# Fitting an antibody Fv to a streptococcal helix-turn-helix domain

The starting design is an antibody Fv whose loops sit against the helices of its target, the XRE-family helix-turn-helix domain of a DNA-binding transcriptional regulator from Streptococcus. Every structure and outcome here is predicted, and none is measured.

Target: MKNNTIQLSKNIKKHCLMKDMSQNELALRIGVSHQAISKWEIGENFPDFMSLISLAQLFEVSLDSLVYQDDLLF

Starting design: VH: EVQLVESGGGLVQPGGSLRLSCAASGFTYDDFESHWVRQAPGKGLEWVAYINLWVDFISYADSVKGRFTISADTSKNTAYLQMNSLRAEDTAVYYCARSSEDPDLGDAFAYWGQGTLVTVSS VL: DIQMTQSPSSLSASVGDRVTITCRASQSIYDDLAWYQQKPGKAPKLLIYSASNLASGVPSRFSGSRSGTDFTLTISSLQPEDFATYYCQQYKGASTTFGQGTKVEIK

In silico complex, binder last:
């Protein structure tokens, strides 16, 4: 079973910090607004499926790792 | 009303230690993050350290790595800056700063404390 | 490291003047630039975020713009309360950097 849906918001923020990537950079590379990124990070909204795939590709992680697990990246 | 209040500044000899505190209040979400920014007398602003306990992330300026440790206690809504091996060039007003909880404002420093003075002098 | 080169270091101006302050980033920072106002003995106050957006309660005479890695703060008509030091800040990553500051003084 999954751990916690809040993990997606947490994992988005953590990957951005680890990669020195701002919300503006992420928004540009994913093709969404800065506001959409901000809402994903605080858990107010969820990415659509295509955005979720793009995030996983950009962060170089599996969808499962991005959504359900607190991945210990260095 | 959002408030950040620094404390713990004072006069210390070179090689000494101090611990600064930044008490936060008035925030709706407590994902706890905090920056420290310092300003030497008559000089500009210098970022020092960042903590985000929600994602277990800590970062330091090169000028303080190995000497300063940032930490936080979420039960007290307080961030700390442990400063060891202090040098004359560490003399500054130390501010804590934090981004807004408004998703539209992003990571700019919307909130600042009043600052606490650290003087490192023989 | 991302260097922020702010100019001028100081300027003198009269009430009513148009004032322009610039910052140049050493690499792309997208729109991750903020402007702060600091008066003597006080903490900095956020004026502009995301290069061009006014923070809440900031008068409309303040504006920010971006051209590539060049950023500009403009005060369209300087008021007595605008004498302060102004700083730009890049916040693209967790390791943020400030410009050197621009002191705005009244003639």
């Amino acid at each position: 079973m999954k751990n916690n849906t809040i993990q997606l918001s947490k994992n988005i923020k953590k990957h951005c910090l680890m990669k020195d990537m701002s919300q503006n950079e992420l928004a540009l590379r994913i093709g969404v607004s800065h506001q959409a990124i901000s809402k994903w990070e605080i858990g107010e909204n969820f990415p659509d499926f295509m955005s979720l795939i793009s995030l996983a590709q950009l962060f170089e992680v599996s969808l499962d790792s991005l959504v359900y697990q607190d991945d210990l990246l260095f | 009303e959002v408030q950040l209040v620094e404390s713990g500044g004072g006069l210390v000899q070179p090689g000494g230690s101090l611990r600064l505190s930044c008490a936060a209040s008035g925030f709706t979400y407590d994902d706890f993050e905090s920056h420290w920014v310092r300003q030497a007398p008559g000089k500009g602003l210098e970022w020092v350290a960042y903590i985000n306990l929600w994602v277990d992330f800590i970062s330091y300026a090169d000028s303080v790595k190995g000497r300063f440790t940032i930490s936080a206690d979420t039960s007290k809504n307080t961030a700390y800056l442990q400063m060891n091996s202090l040098r004359a060039e560490d003399t500054a007003v130390y501010y804590c700063a934090r981004s807004s909880e408004d998703p539209d404002l992003g990571d700019a420093f919307a909130y600042w404390g009043q600052g606490t003075l650290v003087t490192v002098s023989s | 490291d991302i260097q922020m080169t702010q100019s001028p270091s100081s300027l003198s101006a009269s009430v009513g003047d148009r004032v322009t302050i610039t910052c140049r980033a050493s690499q792309s920072i997208y729109d991750d630039l903020a402007w702060y106002q600091q008066k003597p003995g006080k903490a900095p106050k956020l004026l502009i975020y995301s290069a061009s957006n006014l923070a809440s309660g900031v008068p409309s005479r303040f504006s920010g713009s971006r051209s590539g890695t060049d950023f500009t703060l403009t005060i369209s008509s300087l008021q007595p309360e605008d004498f302060a030091t102004y700083y730009c800040q890049q916040y693209k990553g967790a390791s943020t950097t400030f410009g050197q500051g621009t002191k705005v003084e009244i003639k």

Numbering is sequential along each chain. Binder residues are marked VH or VL, and unmarked residues belong to the target.

In CDR-H2, VH Tyr50, Trp54, Val55 and Phe57 line the target helix bearing Lys10, Lys13, Lys14, Leu17 and Met18. In CDR-H3, VH Pro103 rests against Ser38 and Lys39, while VH Asp107 forms a salt bridge with Lys13. VL Tyr30, Asp32 and Lys92 meet the target between Asp20 and Leu28.

## The Leu17 patch and the Asp20 loop

The first mutant combines VH Y29V and F57V with VL S50I, and it underperforms the starting design in silico. The VH Phe57 ring spans Leu17 and Met18, whereas the shorter valine reaches only Leu17, probably burying less hydrophobic surface. VH Val29 gives up faint contacts with Ile42 and Glu44, and new packing between VL Ile50 and His34 does not compensate.

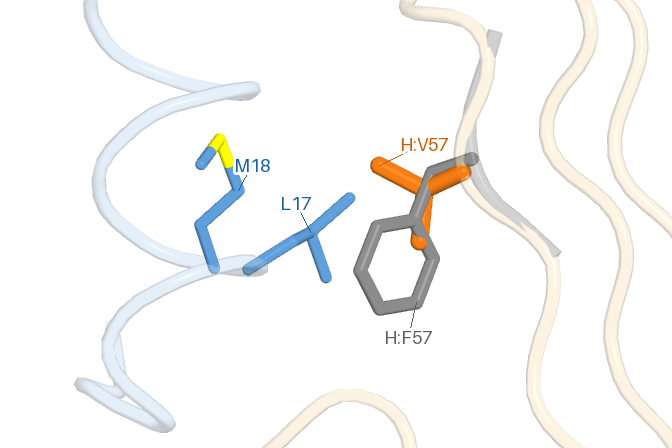
VH F57V beside Leu17 and Met18, with the old side chain gray, the new one orange and target residues blue. Only one of the repeated predictions is pictured each time, with dashes for its possible hydrogen bonds; some don't hold up in repeat predictions, and the text doesn't count them.

VH F57L with VL D31A and D32E underperforms by a wide margin. No reliable pose emerges, so only the old contacts offer clues. VL Asp32 hydrogen-bonds to Ser22 and Asn24, and glutamate may be too long for that geometry, although the loss of the VH Phe57 ring could also matter.

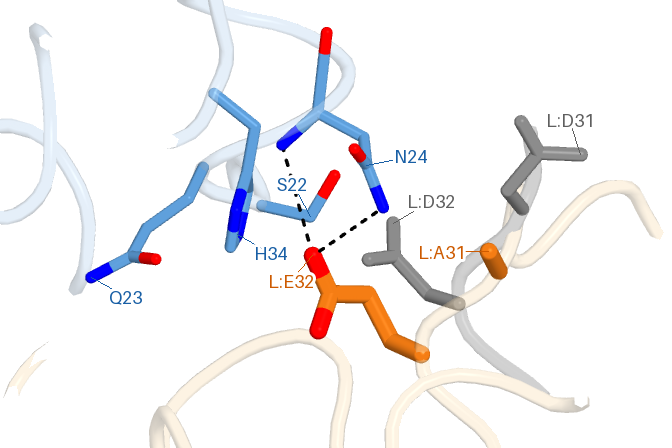
VL D32E and D31A near Ser22, Gln23, Asn24 and His34.

With VL Y30F, K92R and G93R, the design again underperforms heavily and cannot be placed with confidence. VL Lys92 ordinarily pairs with Glu25 and hydrogen-bonds to the backbones of Asp20 and Ser22. Arginine preserves the charge, but two adjacent arginines may crowd this loop.

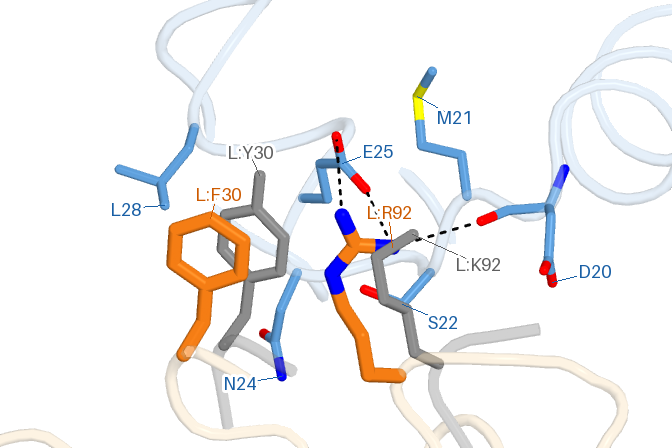
VL K92R and Y30F with Asp20, Ser22, Glu25 and Leu28.

A mutant bearing VH V55D and D104S and VL K92Y greatly underperforms as well, and its pose is uncertain. Tyrosine cannot supply the salt bridge to Glu25. Aspartate also puts a charge where VH Val55 lies against Lys10, Lys13 and Lys14, whose long hydrocarbon stems can suit a nonpolar partner.

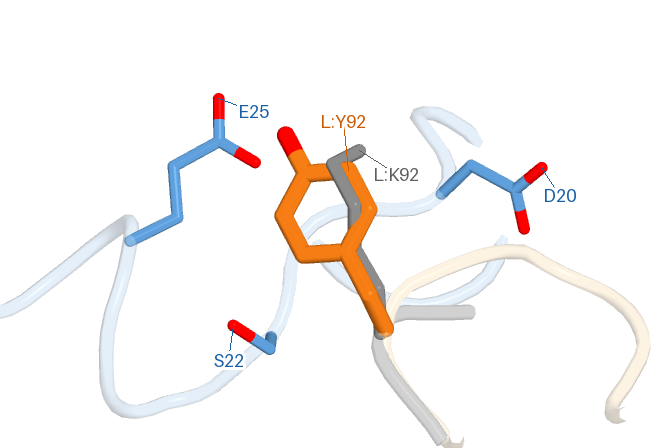
VL K92Y overlaid on the earlier pose, with Asp20, Ser22 and Glu25.

Combining VH F57Y with VL Y30F and T96S roughly matches the starting design in silico, and the substitutions are not kept. VL Phe30 covers Glu25 and Leu28 as tyrosine does, suggesting that the hydroxyl is dispensable here. VH Tyr57 keeps Leu17 but loses Met18, and VL position 96 has no lasting contact.

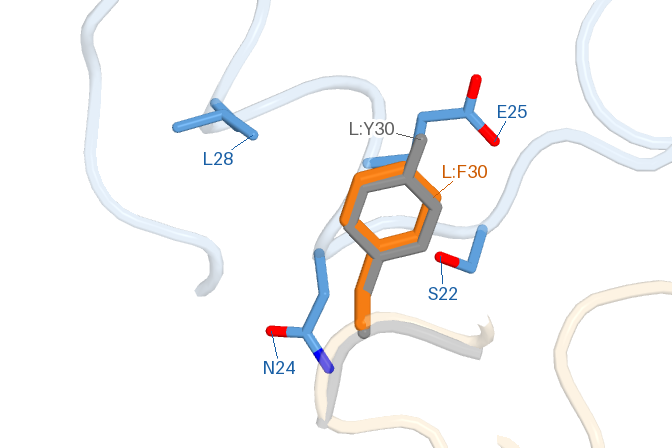
VL Y30F beside Glu25 and Leu28.

## The surface around Ser38 and Lys13

VH P103S with VL Y30F, G93R and S95T underperforms. VH Ser103 retains the backbone hydrogen bond to Ser38 but loses proline's packing against Lys39. VL Arg93 gains contact with Asp20, yet the backbone bond between VL Lys92 and Ser22 disappears. Either loop could be responsible.

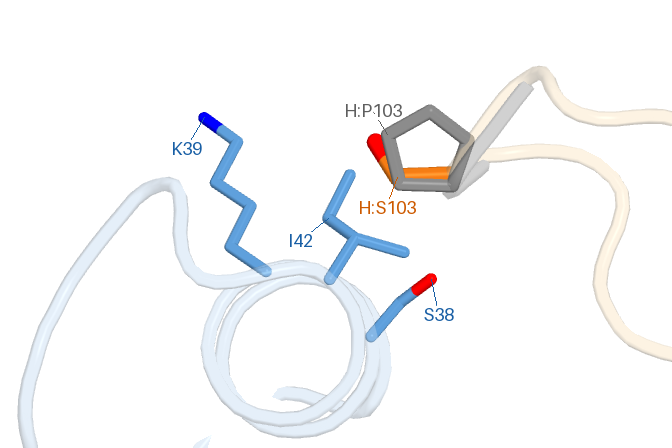
VH P103S with Ser38, Lys39 and Ile42.

The next mutant, VH Y50F and P103H with VL K92D, underperforms severely and yields no dependable pose. A plausible cause is the charge reversal at VL position 92, which would turn attraction to Glu25 into repulsion. Histidine may also fit poorly where VH Pro103 meets Ser38 and Lys39.

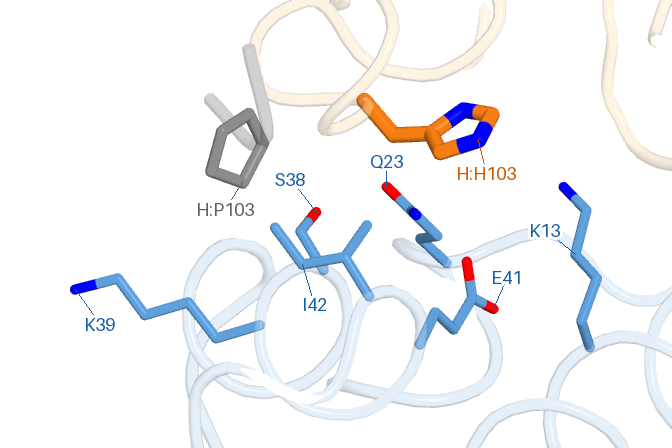
VH P103H superimposed on the earlier pose, near Ser38, Lys39, Glu41 and Ile42.

Together, VH W54N and G106E and VL D32S and A94F underperform by a large margin. VH Asn54 only grazes Lys10, where tryptophan covers Ser9, Lys10 and Lys13. VL Ser32 loses the hydrogen bonds to Ser22 and Asn24, and the salt bridge from VH Asp107 to Lys13 breaks. VL Phe94 gains contacts with Leu17 and Asp20, evidently too little in return.

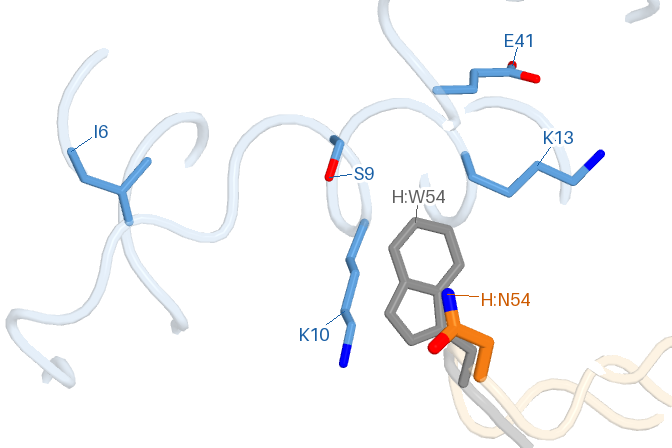
VH W54N with Ser9, Lys10 and Lys13.

VH N52D, S99R and D107E with VL G93P outperforms the starting design in silico and becomes the best design so far. Lys13 trades its partner at VH position 107 for salt bridges with VH Asp52 and VH Glu33. VH Glu107 turns to Ser22 and Gln23, and VH Arg99 pairs with Glu41 despite lying near the positive Lys13.

VL Pro93 nestles against Leu17, Asp20, Met21 and Ser22, where glycine offers almost nothing, and VH Tyr29 now engages Ile42 and Glu44. Better charge pairing and fit probably outweigh lost backbone bonds to Ser38 and Ser22, but no single substitution can take the credit.

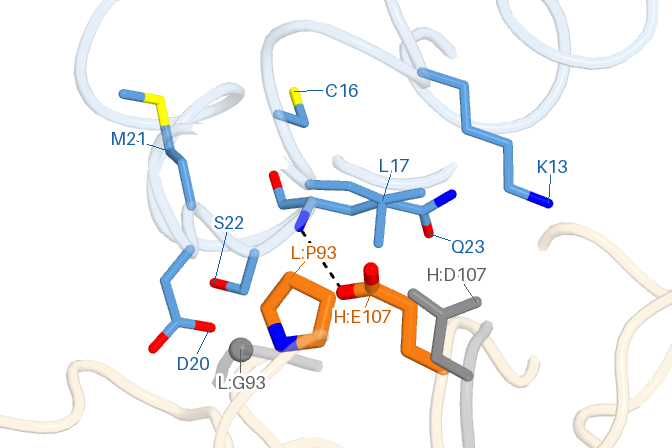
VL G93P and VH D107E with Lys13, Leu17 and Asp20 through Gln23.

Adding VH P103R with VL Y30H and P93N makes the new design underperform sharply. VH Arg103 brings another positive charge near Lys13, and the salt bridge from VH Arg99 to Glu41 is lost, as are the VH Tyr29 contacts. VL Asn93 holds only Asp20. New hydrogen bonds, including VL His30 to Glu25, do not offset these changes.

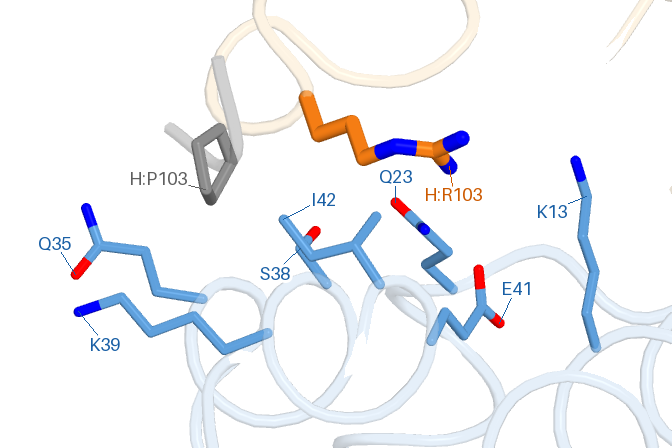
VH P103R near Lys13, Lys39, Glu41 and Ile42.

## The Asn24 and Lys10 flanks

VH F57Y with VL D32M and S50A greatly underperforms the best design so far and has no trustworthy pose. Neither new VL side chain can replace the hydrogen bonds from VL Asp32 to Ser22 and Asn24, or from VL Ser50 to Asn24. Since VH F57Y is tolerated in an earlier mutant, these polar losses are the likelier cause.

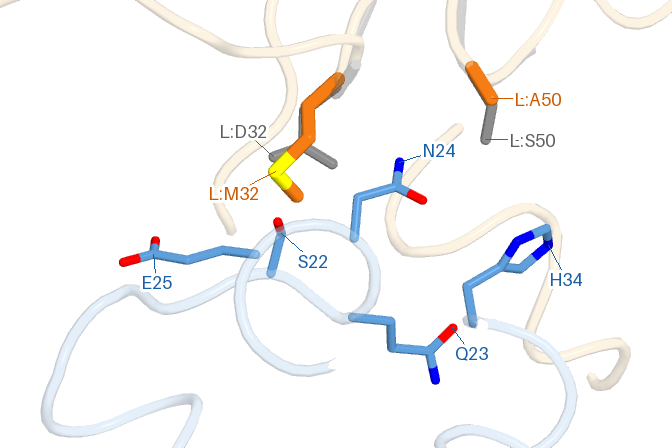
VL D32M and S50A overlaid on the earlier pose, near Ser22, Asn24 and His34.

The mutant with VH F32L and W54D and VL T96S outperforms in silico, and all three substitutions are carried forward. Their own contacts explain little: VH Asp54 only brushes Lys10, and the other two have no stable partner. Nearby, VH Val55 exchanges Lys13 for Phe74, and VH Asp56 gains a backbone hydrogen bond to Lys14. An acid may suit this lysine-rich helix, and the tryptophan is evidently dispensable in this background.

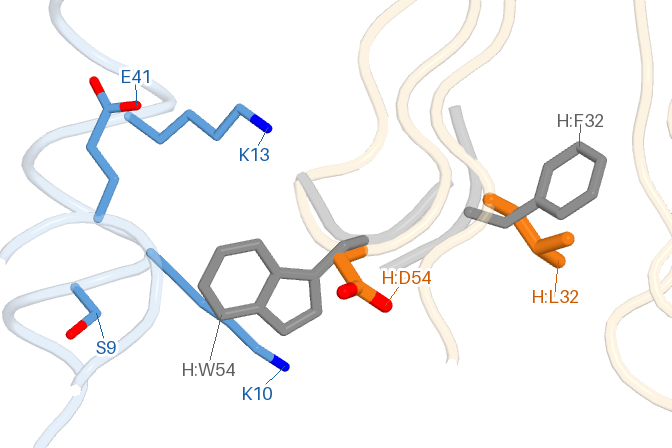
VH W54D and F32L with Ser9, Lys10, Lys13 and Glu41.

VL Y30I, D32K and S95L together underperform drastically, leaving the binding mode unresolved. Each removes a hydrogen-bonding side chain: in the best design so far, VL Tyr30 bonds to Glu25, VL Asp32 to Ser22 and Asn24, and VL Ser95 to Asp20. The replacements probably cannot sustain this network.

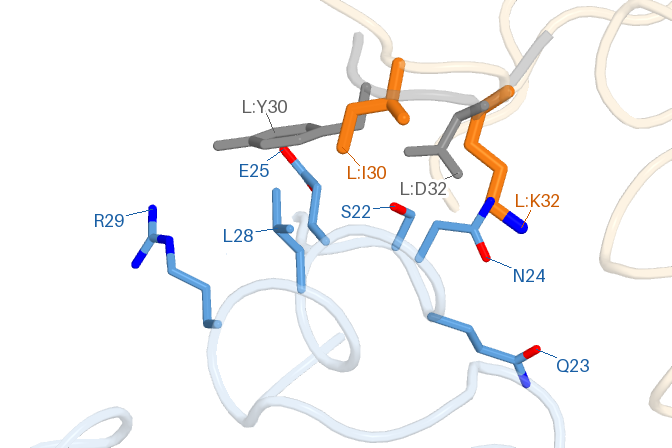
VL Y30I and D32K near Ser22, Asn24, Glu25 and Leu28.

## The central charges and the rim

Reverting two positions through VH D52N and R99S, alongside VH Y29S and VL P93R, gives a mutant that underperforms. Lys13 loses VH Asp52 and VH Glu33 as partners and pairs with VH Glu107 instead, while Glu41 loses its salt bridge. VH Ser29 falls short of Ile42 and Glu44, and VL Arg93 contacts only Asp20. The result supports the value of the old contacts as a group.

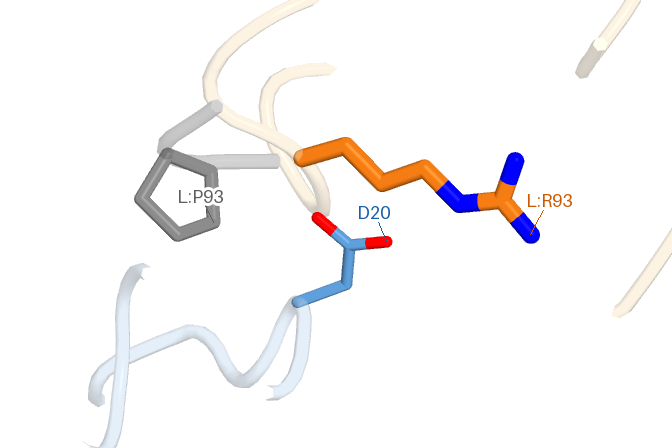
VL P93R beside Asp20, with the old binder superimposed on the new pose.

VH A108V with VL S52T and N53S outperforms the best design so far and replaces it. None of these positions makes lasting contact with the target, before or after. VL Lys92 gains a hydrogen bond to the Asp20 backbone, but VH Glu107 approaches the like-charged Glu41. The contacts do not clearly explain the gain, which may reflect loop positioning.

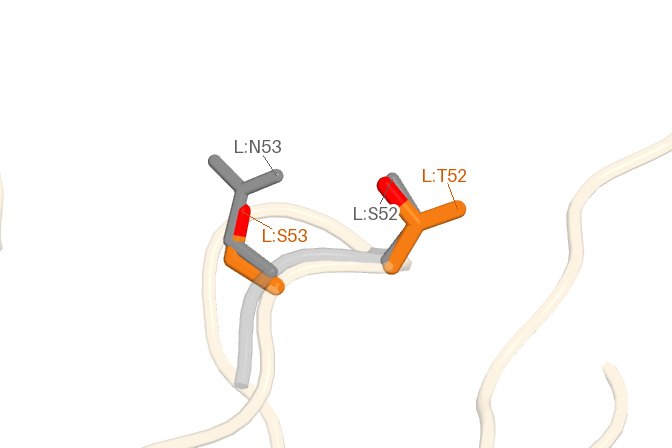
VL N53S and S52T, with no target residue near enough to show.

With VH D56N and F57M and VL P93V, the design underperforms. VH Met57 still spans Leu17 and Met18, but VL Val93 keeps only Asp20 among proline's partners. VH Asn56 loses the bond to Lys14, and VH Tyr50 leaves Leu17. Hydrophobicity alone seems unable to replace proline's shape.

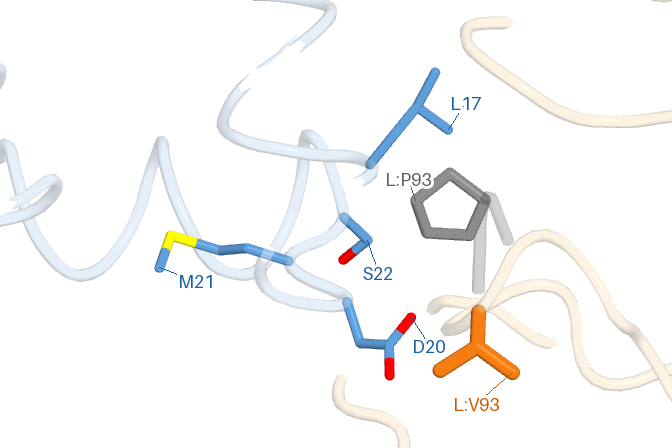
VL P93V with Leu17, Asp20, Met21 and Ser22.

VH Y50D and D56N with VL Y30M also underperforms in silico. VL Met30 keeps Glu25 and Leu28 and adds Asn24, so the trouble probably lies in CDR-H2. There, VH Asp50 abandons the hydrophobic Leu17, VH Phe57 loses Met18, and the backbone bonds to Lys14 vanish. So does a salt bridge that VH Asp54 makes with Lys10 in the best design so far.

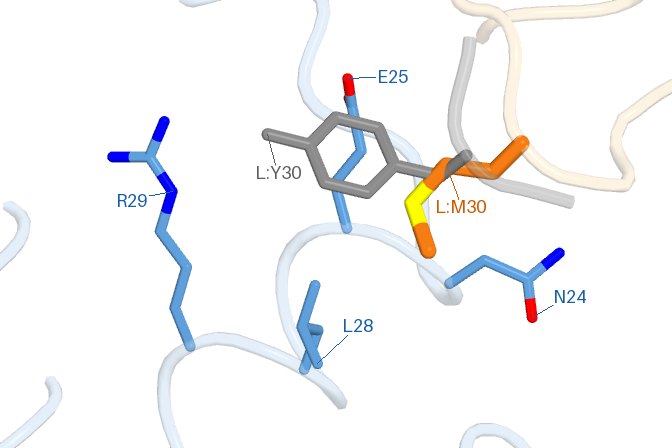
VL Y30M beside Asn24, Glu25, Leu28 and Arg29.

## The whole interface

The best design overall carries VH F32L, N52D, W54D, S99R, D107E and A108V with VL S52T, N53S, G93P and T96S. It far outperforms the starting design in silico, and its interface is predicted with confidence.

Final design: VH: EVQLVESGGGLVQPGGSLRLSCAASGFTYDDLESHWVRQAPGKGLEWVAYIDLDVDFISYADSVKGRFTISADTSKNTAYLQMNSLRAEDTAVYYCARRSEDPDLGEVFAYWGQGTLVTVSS VL: DIQMTQSPSSLSASVGDRVTITCRASQSIYDDLAWYQQKPGKAPKLLIYSATSLASGVPSRFSGSRSGTDFTLTISSLQPEDFATYYCQQYKPASSTFGQGTKVEIK

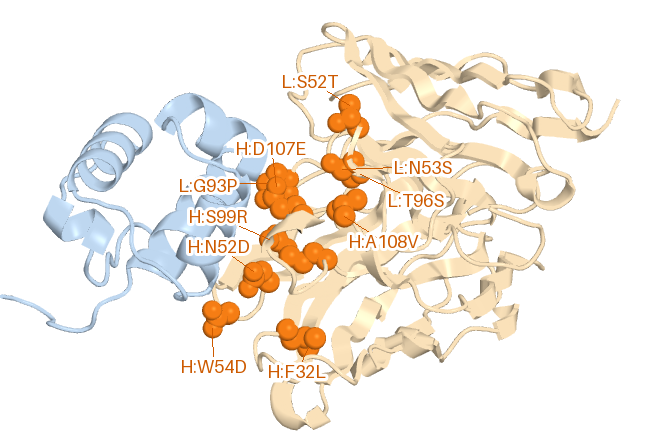
The final complex, with the target pale blue, the binder pale orange and side chains that differ from the start as orange spheres.

The predictions favor a binder that answers the target's lysines with acids, at VH 33 and 52 for Lys13 and VH 54 for Lys10, and offers VH Arg99 to Glu41. They favor nonpolar packing alongside these charges: aromatic rings at VH 50 and 57 over Leu17 and Met18, valine at VH 55, proline at VH 103, and VH Tyr29 against Ile42 and Glu44. From Asp20 to Leu28, the preferred partners are a ring at VL 30, a short hydrogen-bonding aspartate at VL 32, lysine at VL 92 and a close-fitting proline at VL 93.

Because substitutions always come in groups, these preferences remain inferences. The predictions argue against adding further positive charge near Lys13, placing an acid at VH 50 or giving up either proline. Above all, they favor keeping VL Asp32 and VL Lys92, since every mutant that changes either underperforms by a wide margin.